The target, a DUF2007 domain-containing protein from Bacteroidota, is represented by the sequence: MENDWKRIKIFTNAIEAEIVKQMLEENGIPAVVLNKQDSSYLFGKIELYVNENAIEIAERLIEEAEGDR

The starting minibinder, of 78 residues, has the sequence: SLEELVLIAIVAVEALHKFISPEEIQRGVNAIKEEDKKGPRAALREAVEILKIMKKRLPKMYRKVLKKLIALLENVLN

This is the structural model for those sequences.
């Protein structure tokens, strides 16, 4: 079964993207980070992808993590 | 390299901008850079202290991830 990977969020800080990616994976959601900038992998256009069937769950988890103190 | 880890630590502090004020982030980054004048190990020790303080103010999920980064840096320092 093939599933498409969809971009759900864009970051300018690669460490921020990695933090969110690891949070998703700890919740059972595989995620991929793609850095579109060639010379500085820590800054640029960093894209976070999840499988299309996990978009709504991933977006909800991100919102909850950002709001939960 | 240790200097590469110093850069990573600085960027990690900056990544907390949604939860930590810009003024506090800039003070933390400046403190790390000042210690870096003594060498990258001093910079990393400062970064660990700053990350530990900031971690307490983060959402639960972010705290778990940051704890792993701090442990990695502490291993490098030991």
């Amino acid at each position: 079964m093939e599933n498409d990977w969809k971009r759900i969020k864009i970051f300018t800080n690669a460490i921020e993207a990695e933090i969110v990616k690891q949070m998703l994976e700890e919740n059972g959601i595989p995620a991929v980070v793609l850095n579109k900038q060639d010379s500085s992998y820590l800054f640029g256009k960093i894209e976070l992808y999840v499988n299309e069937n996990a978009i709504e769950i991933a977006e909800r988890l991100i919102e909850e993590a950002e709001g939960d103190r | 390299s240790l200097e590469e880890l110093v850069l990573i630590a600085i960027v990690a502090v900056e990544a907390l901008h949604k939860f930590i004020s810009p003024e506090e982030i800039q003070r933390g980054v400046n403190a790390i850079k000042e210690e870096d004048k003594k060498g990258p190990r001093a910079a990393l020790r400062e970064a660990v202290e700053i990350l530990k303080i900031m971690k307490k103010r983060l959402p639960k999920m972010y705290r778990k991830v940051l704890k792993k980064l701090i442990a990695l840096l502490e291993n490098v320092l030991n």

The site combines a hydrophobic helical face (target Ile15, Ile19, Val20 and Met23) with a loop bearing target Tyr41, Leu42 and Phe43. Around them lie polar and acidic target residues, including Asn13, Glu16, Glu18, Gln22 and Glu26, and the C-terminal stretch from Ala65 to Arg69. All structures and outcomes described here are computed, and none has been confirmed by experiment. Every edit is made to the binder, and each variant is built from and compared with the working design, the best so far. Initially this is the starting design, which cannot be placed on the target with confidence.

The first variant, p.Val11Gln, alters a valine in helix 1 whose contacts cannot be assigned. Were the binder to take on this edit, predicted binding would be about the same. The variant also lacks a reliable pose, so there are no contacts to interpret, and the valine stays.

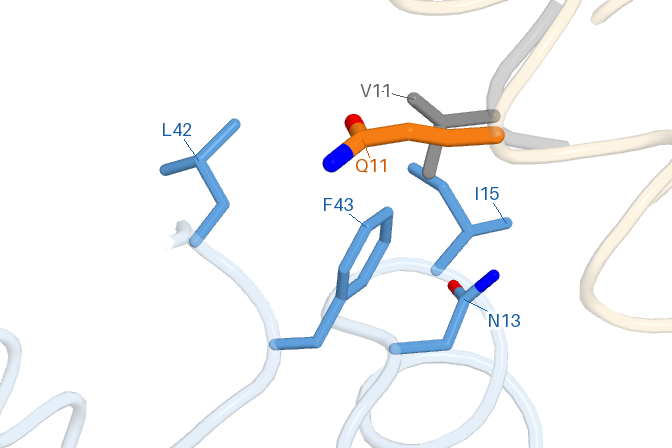
The p.Val11Gln edit with target Asn13, Ile15, Leu42 and Phe43, the old side chain in gray, the new one in orange and target residues in blue. Dashes in these pictures mark polar contacts in a single prediction; only those that persist from model to model count as bonds in the text.

The p.Val65Phe edit replaces a valine in helix 4, likewise without assignable contacts. Versus the working design, this variant is predicted to be the stronger binder. A defined pose emerges, with binder Phe65 lying against target Ile15, Glu18, Ile19 and Gln22. The broad, nonpolar ring probably covers the isoleucines as a short valine cannot. The edit is carried forward.

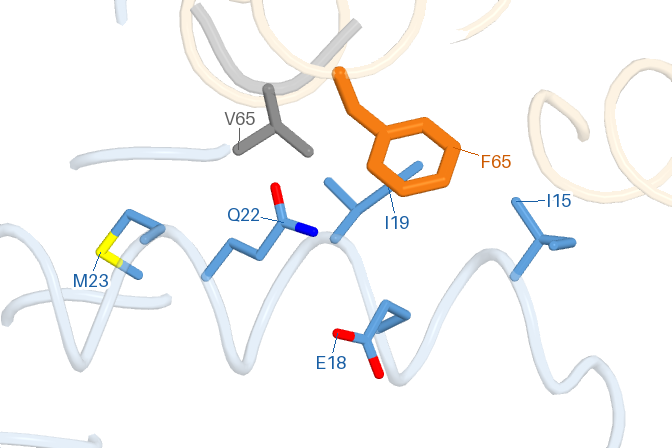
The p.Val65Phe edit with target Ile15, Glu18, Ile19, Gln22 and Met23.

In p.Glu14Gln + p.Arg63Trp, the original glutamate in helix 1 grazes target Asn13 and Phe43, while the arginine in helix 4 hydrogen-bonds to the backbone of target Arg69. The computed change in binding is a decrease. The glutamine remains as marginal as its predecessor, and the tryptophan finds no lasting partner. Binder Ala12 gains packing against target Ile15, while binder His17 loses it against target Glu16. The missing hydrogen bond is a plausible cause, although the edits cannot be separated. Neither is kept.

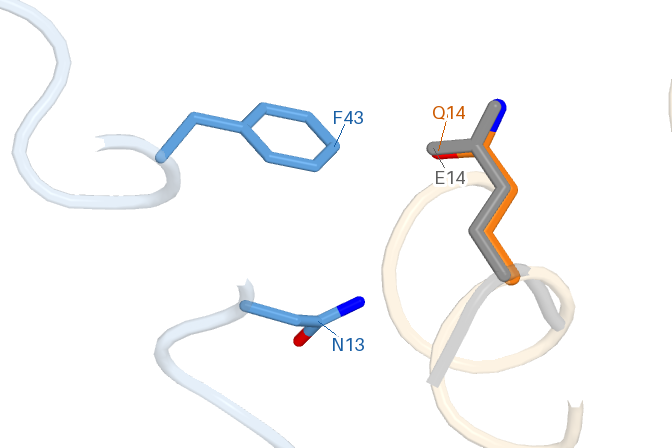
The p.Glu14Gln edit with target Asn13 and Phe43.

The variant p.Leu7Ser + p.Lys18His changes a helix 1 leucine with no persistent target contact, and a loop lysine that forms salt bridges with target Glu16 and Glu66 near the like charge of target Lys9. Predicted affinity declines from that of the working design. The serine just reaches target Leu42, and the histidine hydrogen-bonds to target Glu16 and rests against Glu66. A mostly neutral histidine may be a poor substitute for a cation between two carboxylates, though the serine could also contribute.

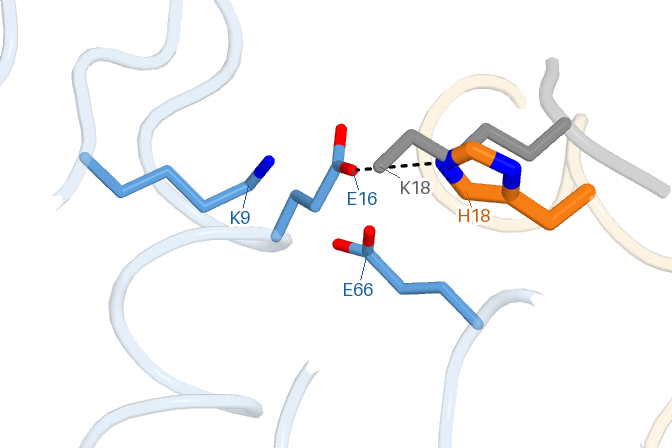
The p.Lys18His edit with target Lys9, Glu16 and Glu66.

The p.Glu14Met edit replaces the helix 1 glutamate that brushes target Asn13 and Phe43. Following this edit, the binder is expected to bind about as strongly as before. The methionine packs against target Phe43, but binder His17 no longer does so against target Glu16. Gain and loss may cancel, and the working design is unchanged.

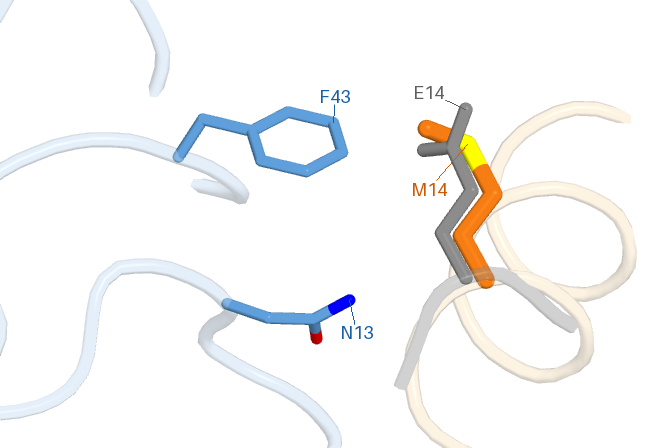
The p.Glu14Met edit with target Asn13 and Phe43.

The p.Val11Ala edit shortens a helix 1 residue that now contacts target Ile15, Leu42 and Phe43 and hydrogen-bonds through its backbone to target Asn13. In the modelled complex, this variant binds more favorably than the working design. Alanine retains all these partners except Ile15. Binder Ile8 now meets target Leu42, and binder Lys68 forms a salt bridge with target Glu26, although binder His17 loses its packing against target Glu16. The smaller side chain may let the binder settle better against the target loop. The edit joins p.Val65Phe in the working design.

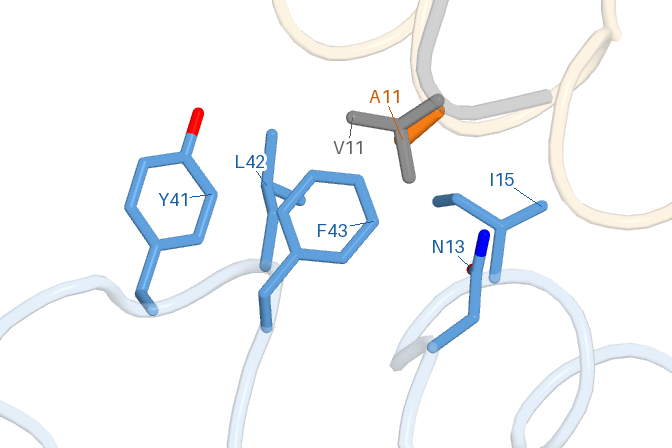
The p.Val11Ala edit with target Asn13, Ile15, Tyr41, Leu42 and Phe43.

Both edits of p.Phe65Tyr + p.Lys68Val fall in helix 4, where the phenylalanine covers target Ile15, Glu18 and Ile19 and the lysine pairs with target Glu26. Were the binder to adopt both, the predicted result would be a large loss of binding. No reliable pose remains. Adding a hydroxyl at a hydrophobic patch and removing a salt bridge could each be costly, but their shares are unknown.

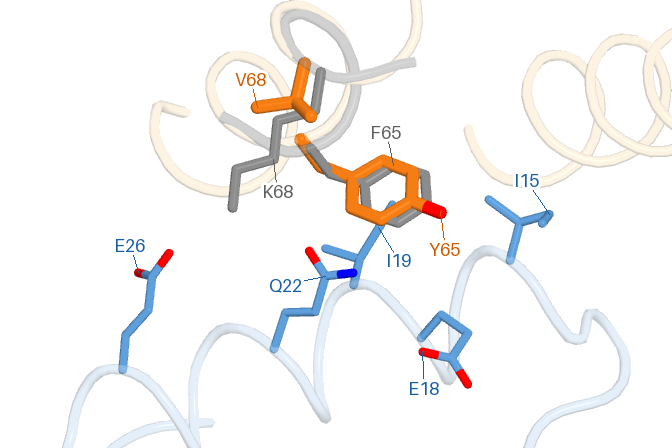
The p.Phe65Tyr + p.Lys68Val edits with target Ile15, Glu18, Ile19, Gln22 and Glu26.

The variant p.Lys18Ser + p.Phe65Tyr combines the same ring edit with replacement of the loop lysine, now paired with target Glu66 and still near target Lys9. Versus the working design, it is predicted to be a much weaker binder. Its placement is again uncertain. This pair also sacrifices a salt bridge, so the shared tyrosine cannot be assigned the whole loss.

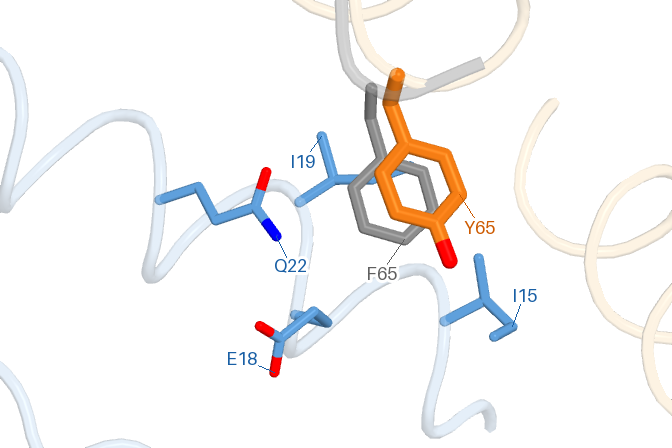
The p.Phe65Tyr edit with target Ile15, Glu18, Ile19 and Gln22.

The p.Tyr62Arg edit replaces a helix 4 tyrosine that rests on target Ile19. The computed change in binding is a large decrease, and the binder can no longer be confidently positioned. A flexible, charged side chain probably cannot replace an aromatic ring on this hydrophobic surface, despite the acidic residues around it.

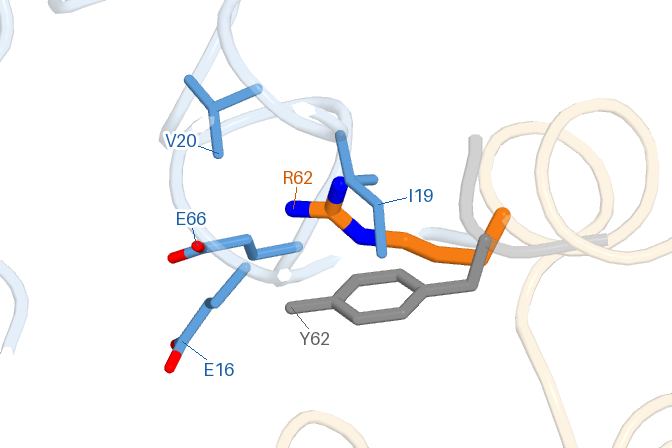
The p.Tyr62Arg variant laid onto the earlier design's pose, with target Glu16, Ile19, Val20 and Glu66.

In p.Lys18Ser + p.Phe65His, the residues replaced are the lysine paired with target Glu66 and the phenylalanine over target Ile15, Glu18 and Ile19. Predicted affinity falls far below that of the working design, and no dependable pose is found. The smaller, more polar ring presumably suits the isoleucines poorly, but its effect is confounded with the loss of the lysine.

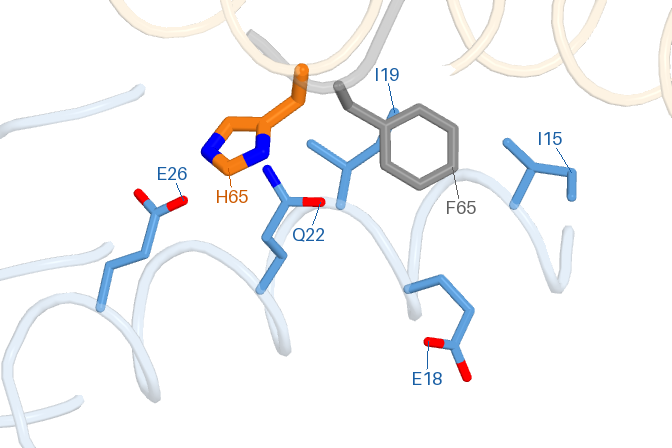
The p.Phe65His edit, with the variant laid onto the earlier design's pose, beside target Ile15, Glu18, Ile19, Gln22 and Glu26.

The p.Glu14Met edit recurs, now in a binder carrying Ala11, with the glutamate still only skimming target Asn13 and Phe43. Following the edit, the binder is expected to bind more strongly. Methionine again packs against target Phe43, a natural partner for its nonpolar side chain, and this time no contact is lost elsewhere. The two backgrounds differ only at binder position 11, so the benefit appears to depend on the alanine. The edit is carried forward.

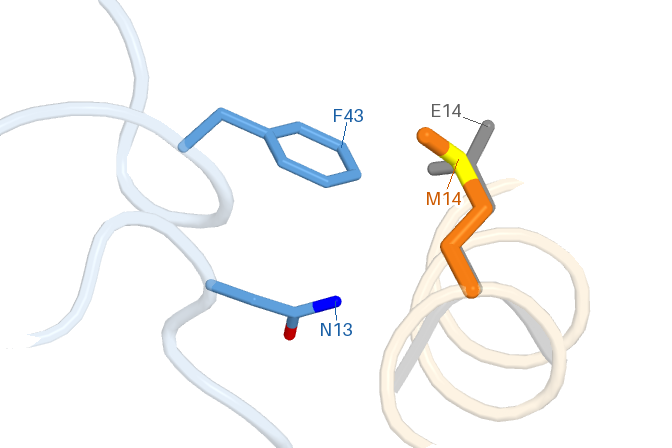
The p.Glu14Met edit with target Asn13 and Phe43.

The variant p.Glu4Asp + p.Phe19Leu alters a helix 1 glutamate in faint contact with target Tyr41 and a loop phenylalanine in faint contact with target Glu66. In the modelled complex, it binds less favorably than the working design. Neither new residue holds a target contact. Binder Pro59 and Met61 also leave target Glu66, and the backbone hydrogen bond between binder Lys60 and target Asp68 disappears. One or both edits seem to loosen the hold on the target's C-terminus.

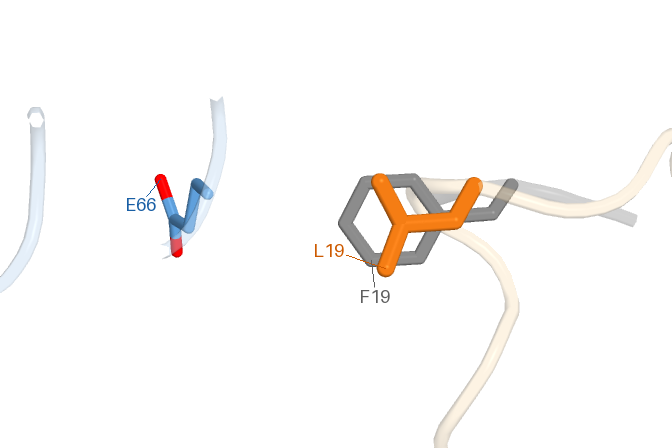
The p.Phe19Leu edit with target Glu66.

The p.Ala9Ser edit concerns a helix 1 alanine with no sustained target contact. Were the binder to take it on, predicted binding would be essentially unchanged. Serine is equally uninvolved. Binder Pro59 and Lys60 lose their respective contacts with target Glu66 and Asp68, so the contacts do not readily explain the even result. The alanine stays.

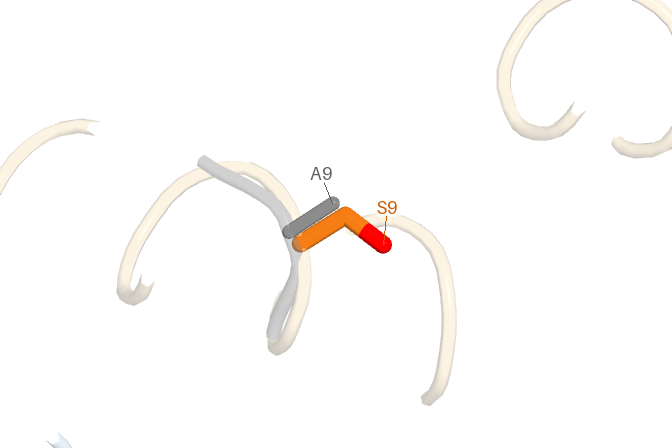
The p.Ala9Ser edit, with no target residue close enough to be drawn.

The p.Pro59Lys edit replaces the loop proline just before helix 4, which leans on target Glu66. Versus the working design, this variant is predicted to be by far the weaker binder. The new lysine contacts target Gly67 instead. Although binder Lys18 gains packing against target Glu66, binder Met61 loses it, and binder Lys60 and Arg63 lose their hydrogen bonds to the backbone of target Asp68 and Arg69. The rigidity of proline probably keeps this turn aligned with the target's tail.

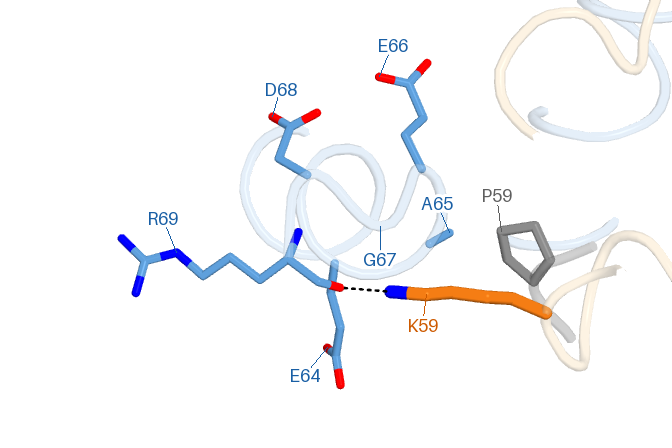
The p.Pro59Lys edit with target Glu64, Ala65, Glu66, Gly67, Asp68 and Arg69.

The p.Phe65Leu edit substitutes an aliphatic side chain for the ring on target Ile15, Glu18 and Ile19. The computed change in binding is a steep decrease. Leucine touches target Ile19 and Gln22 but misses Ile15 and Glu18, and binder residues 59 to 61 lose contacts with target Glu66 and Asp68. Hydrophobicity alone thus seems insufficient without the reach and flat face of the ring.

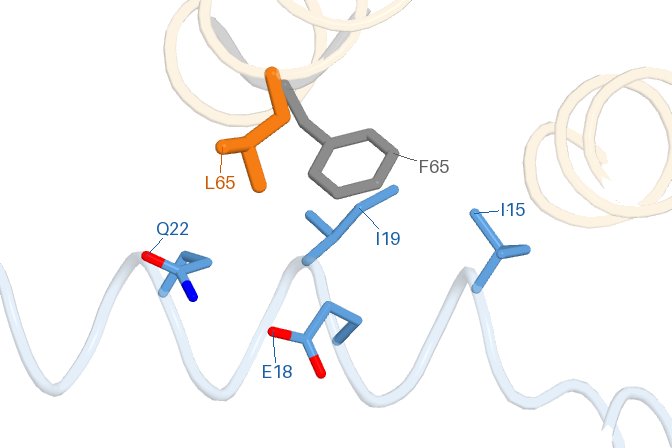
The p.Phe65Leu edit with target Ile15, Glu18, Ile19 and Gln22.

Made alone, p.Phe65Tyr adds a hydroxyl to the same ring over target Ile15, Glu18 and Ile19. Predicted affinity declines from that of the working design. Tyrosine keeps these partners and adds target Gln22, so lost contacts are not the explanation; partial burial of the hydroxyl may be. The decline is milder than in the paired variants, suggesting that removal of binder Lys68 or Lys18 contributed there, although those variants also lacked Met14.

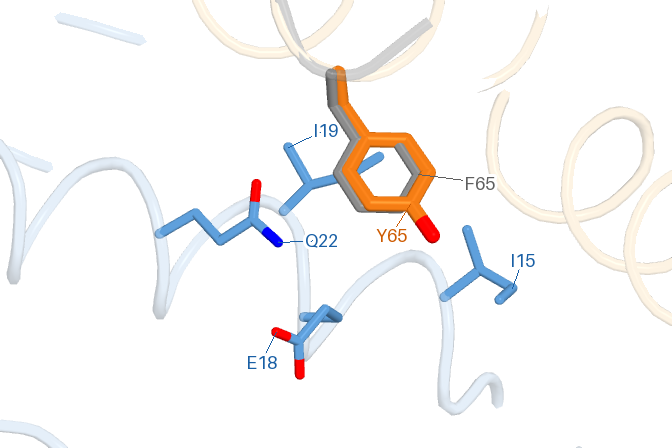
The p.Phe65Tyr edit with target Ile15, Glu18, Ile19 and Gln22.

In p.Phe19Tyr + p.Arg57Glu, the original loop phenylalanine scarcely reaches target Glu66, and the helix 3 arginine grazes target Arg69. Following these edits, the binder is expected to bind more strongly. The tyrosine hydrogen-bonds to the backbone of target Glu66, and the glutamate bonds through its own backbone to target Arg69. The added hydroxyl and relief of repulsion between the arginines may both help, but neither edit is isolated. Both are carried forward.

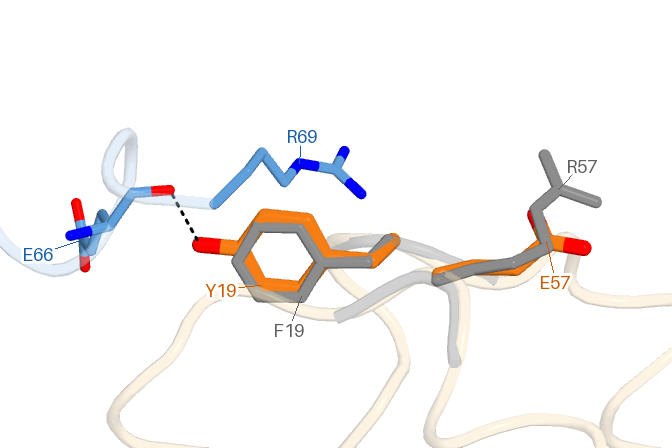
The p.Phe19Tyr + p.Arg57Glu edits with target Glu66 and Arg69.

The p.Lys18Tyr edit replaces the loop lysine that bridges to target Glu66 near target Lys9. In the modelled complex, this variant binds far less favorably than the working design. Tyrosine lies against target Glu16, the salt bridge is gone, and binder Pro59 also parts from target Glu66. The lysine's attraction to the carboxylate apparently outweighs any repulsion from target Lys9.

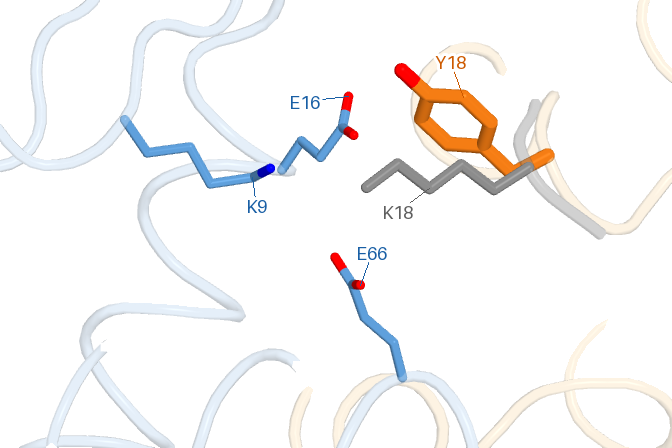
The p.Lys18Tyr edit with target Lys9, Glu16 and Glu66.

The best design overall carries p.Val11Ala + p.Glu14Met + p.Phe19Tyr + p.Arg57Glu + p.Val65Phe. It has a confidently modelled interface and is predicted to bind far better than the starting design. Its sequence is: SLEELVLIAIAAVMALHKYISPEEIQRGVNAIKEEDKKGPRAALREAVEILKIMKKELPKMYRKFLKKLIALLENVLN

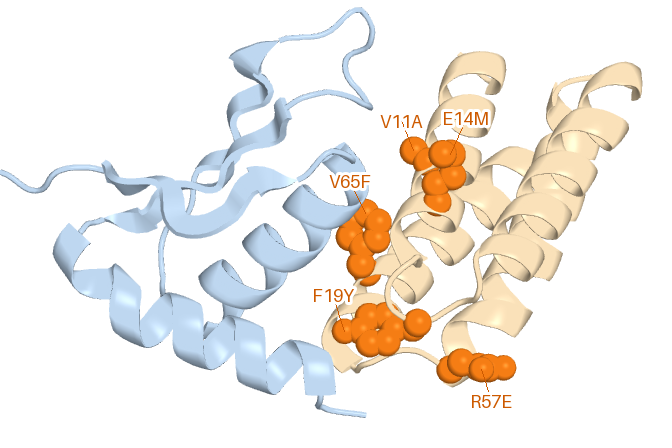
The final complex, with the target in pale blue, the binder in pale orange and side chains that differ from the start as orange spheres.

Against this target, the predictions favor a nonpolar center formed by binder Met61, Tyr62 and Phe65, which together cover target Ile15, Ile19, Val20 and Met23. Phenylalanine is the preferred residue of those tried at position 65, ahead of valine, leucine and tyrosine, and arginine is strongly disfavored at 62. Opposite target Leu42 and Phe43, they favor a small alanine at binder position 11, supported by Ile8 and, once that alanine is present, by methionine at 14.

Around this center, the predictions favor positive side chains facing the target's glutamates, most clearly binder Lys18 against target Glu66, with binder Lys64 and Lys68 meeting target Glu26. The target's tail is best held with proline at binder position 59, the pair Tyr19 and Glu57, and hydrogen bonds from binder Lys60 and Arg63 to the target backbone. The edits to avoid, on this computed evidence, are those that shrink the central rings or make them more polar, remove the charge at position 18, or replace the proline before helix 4.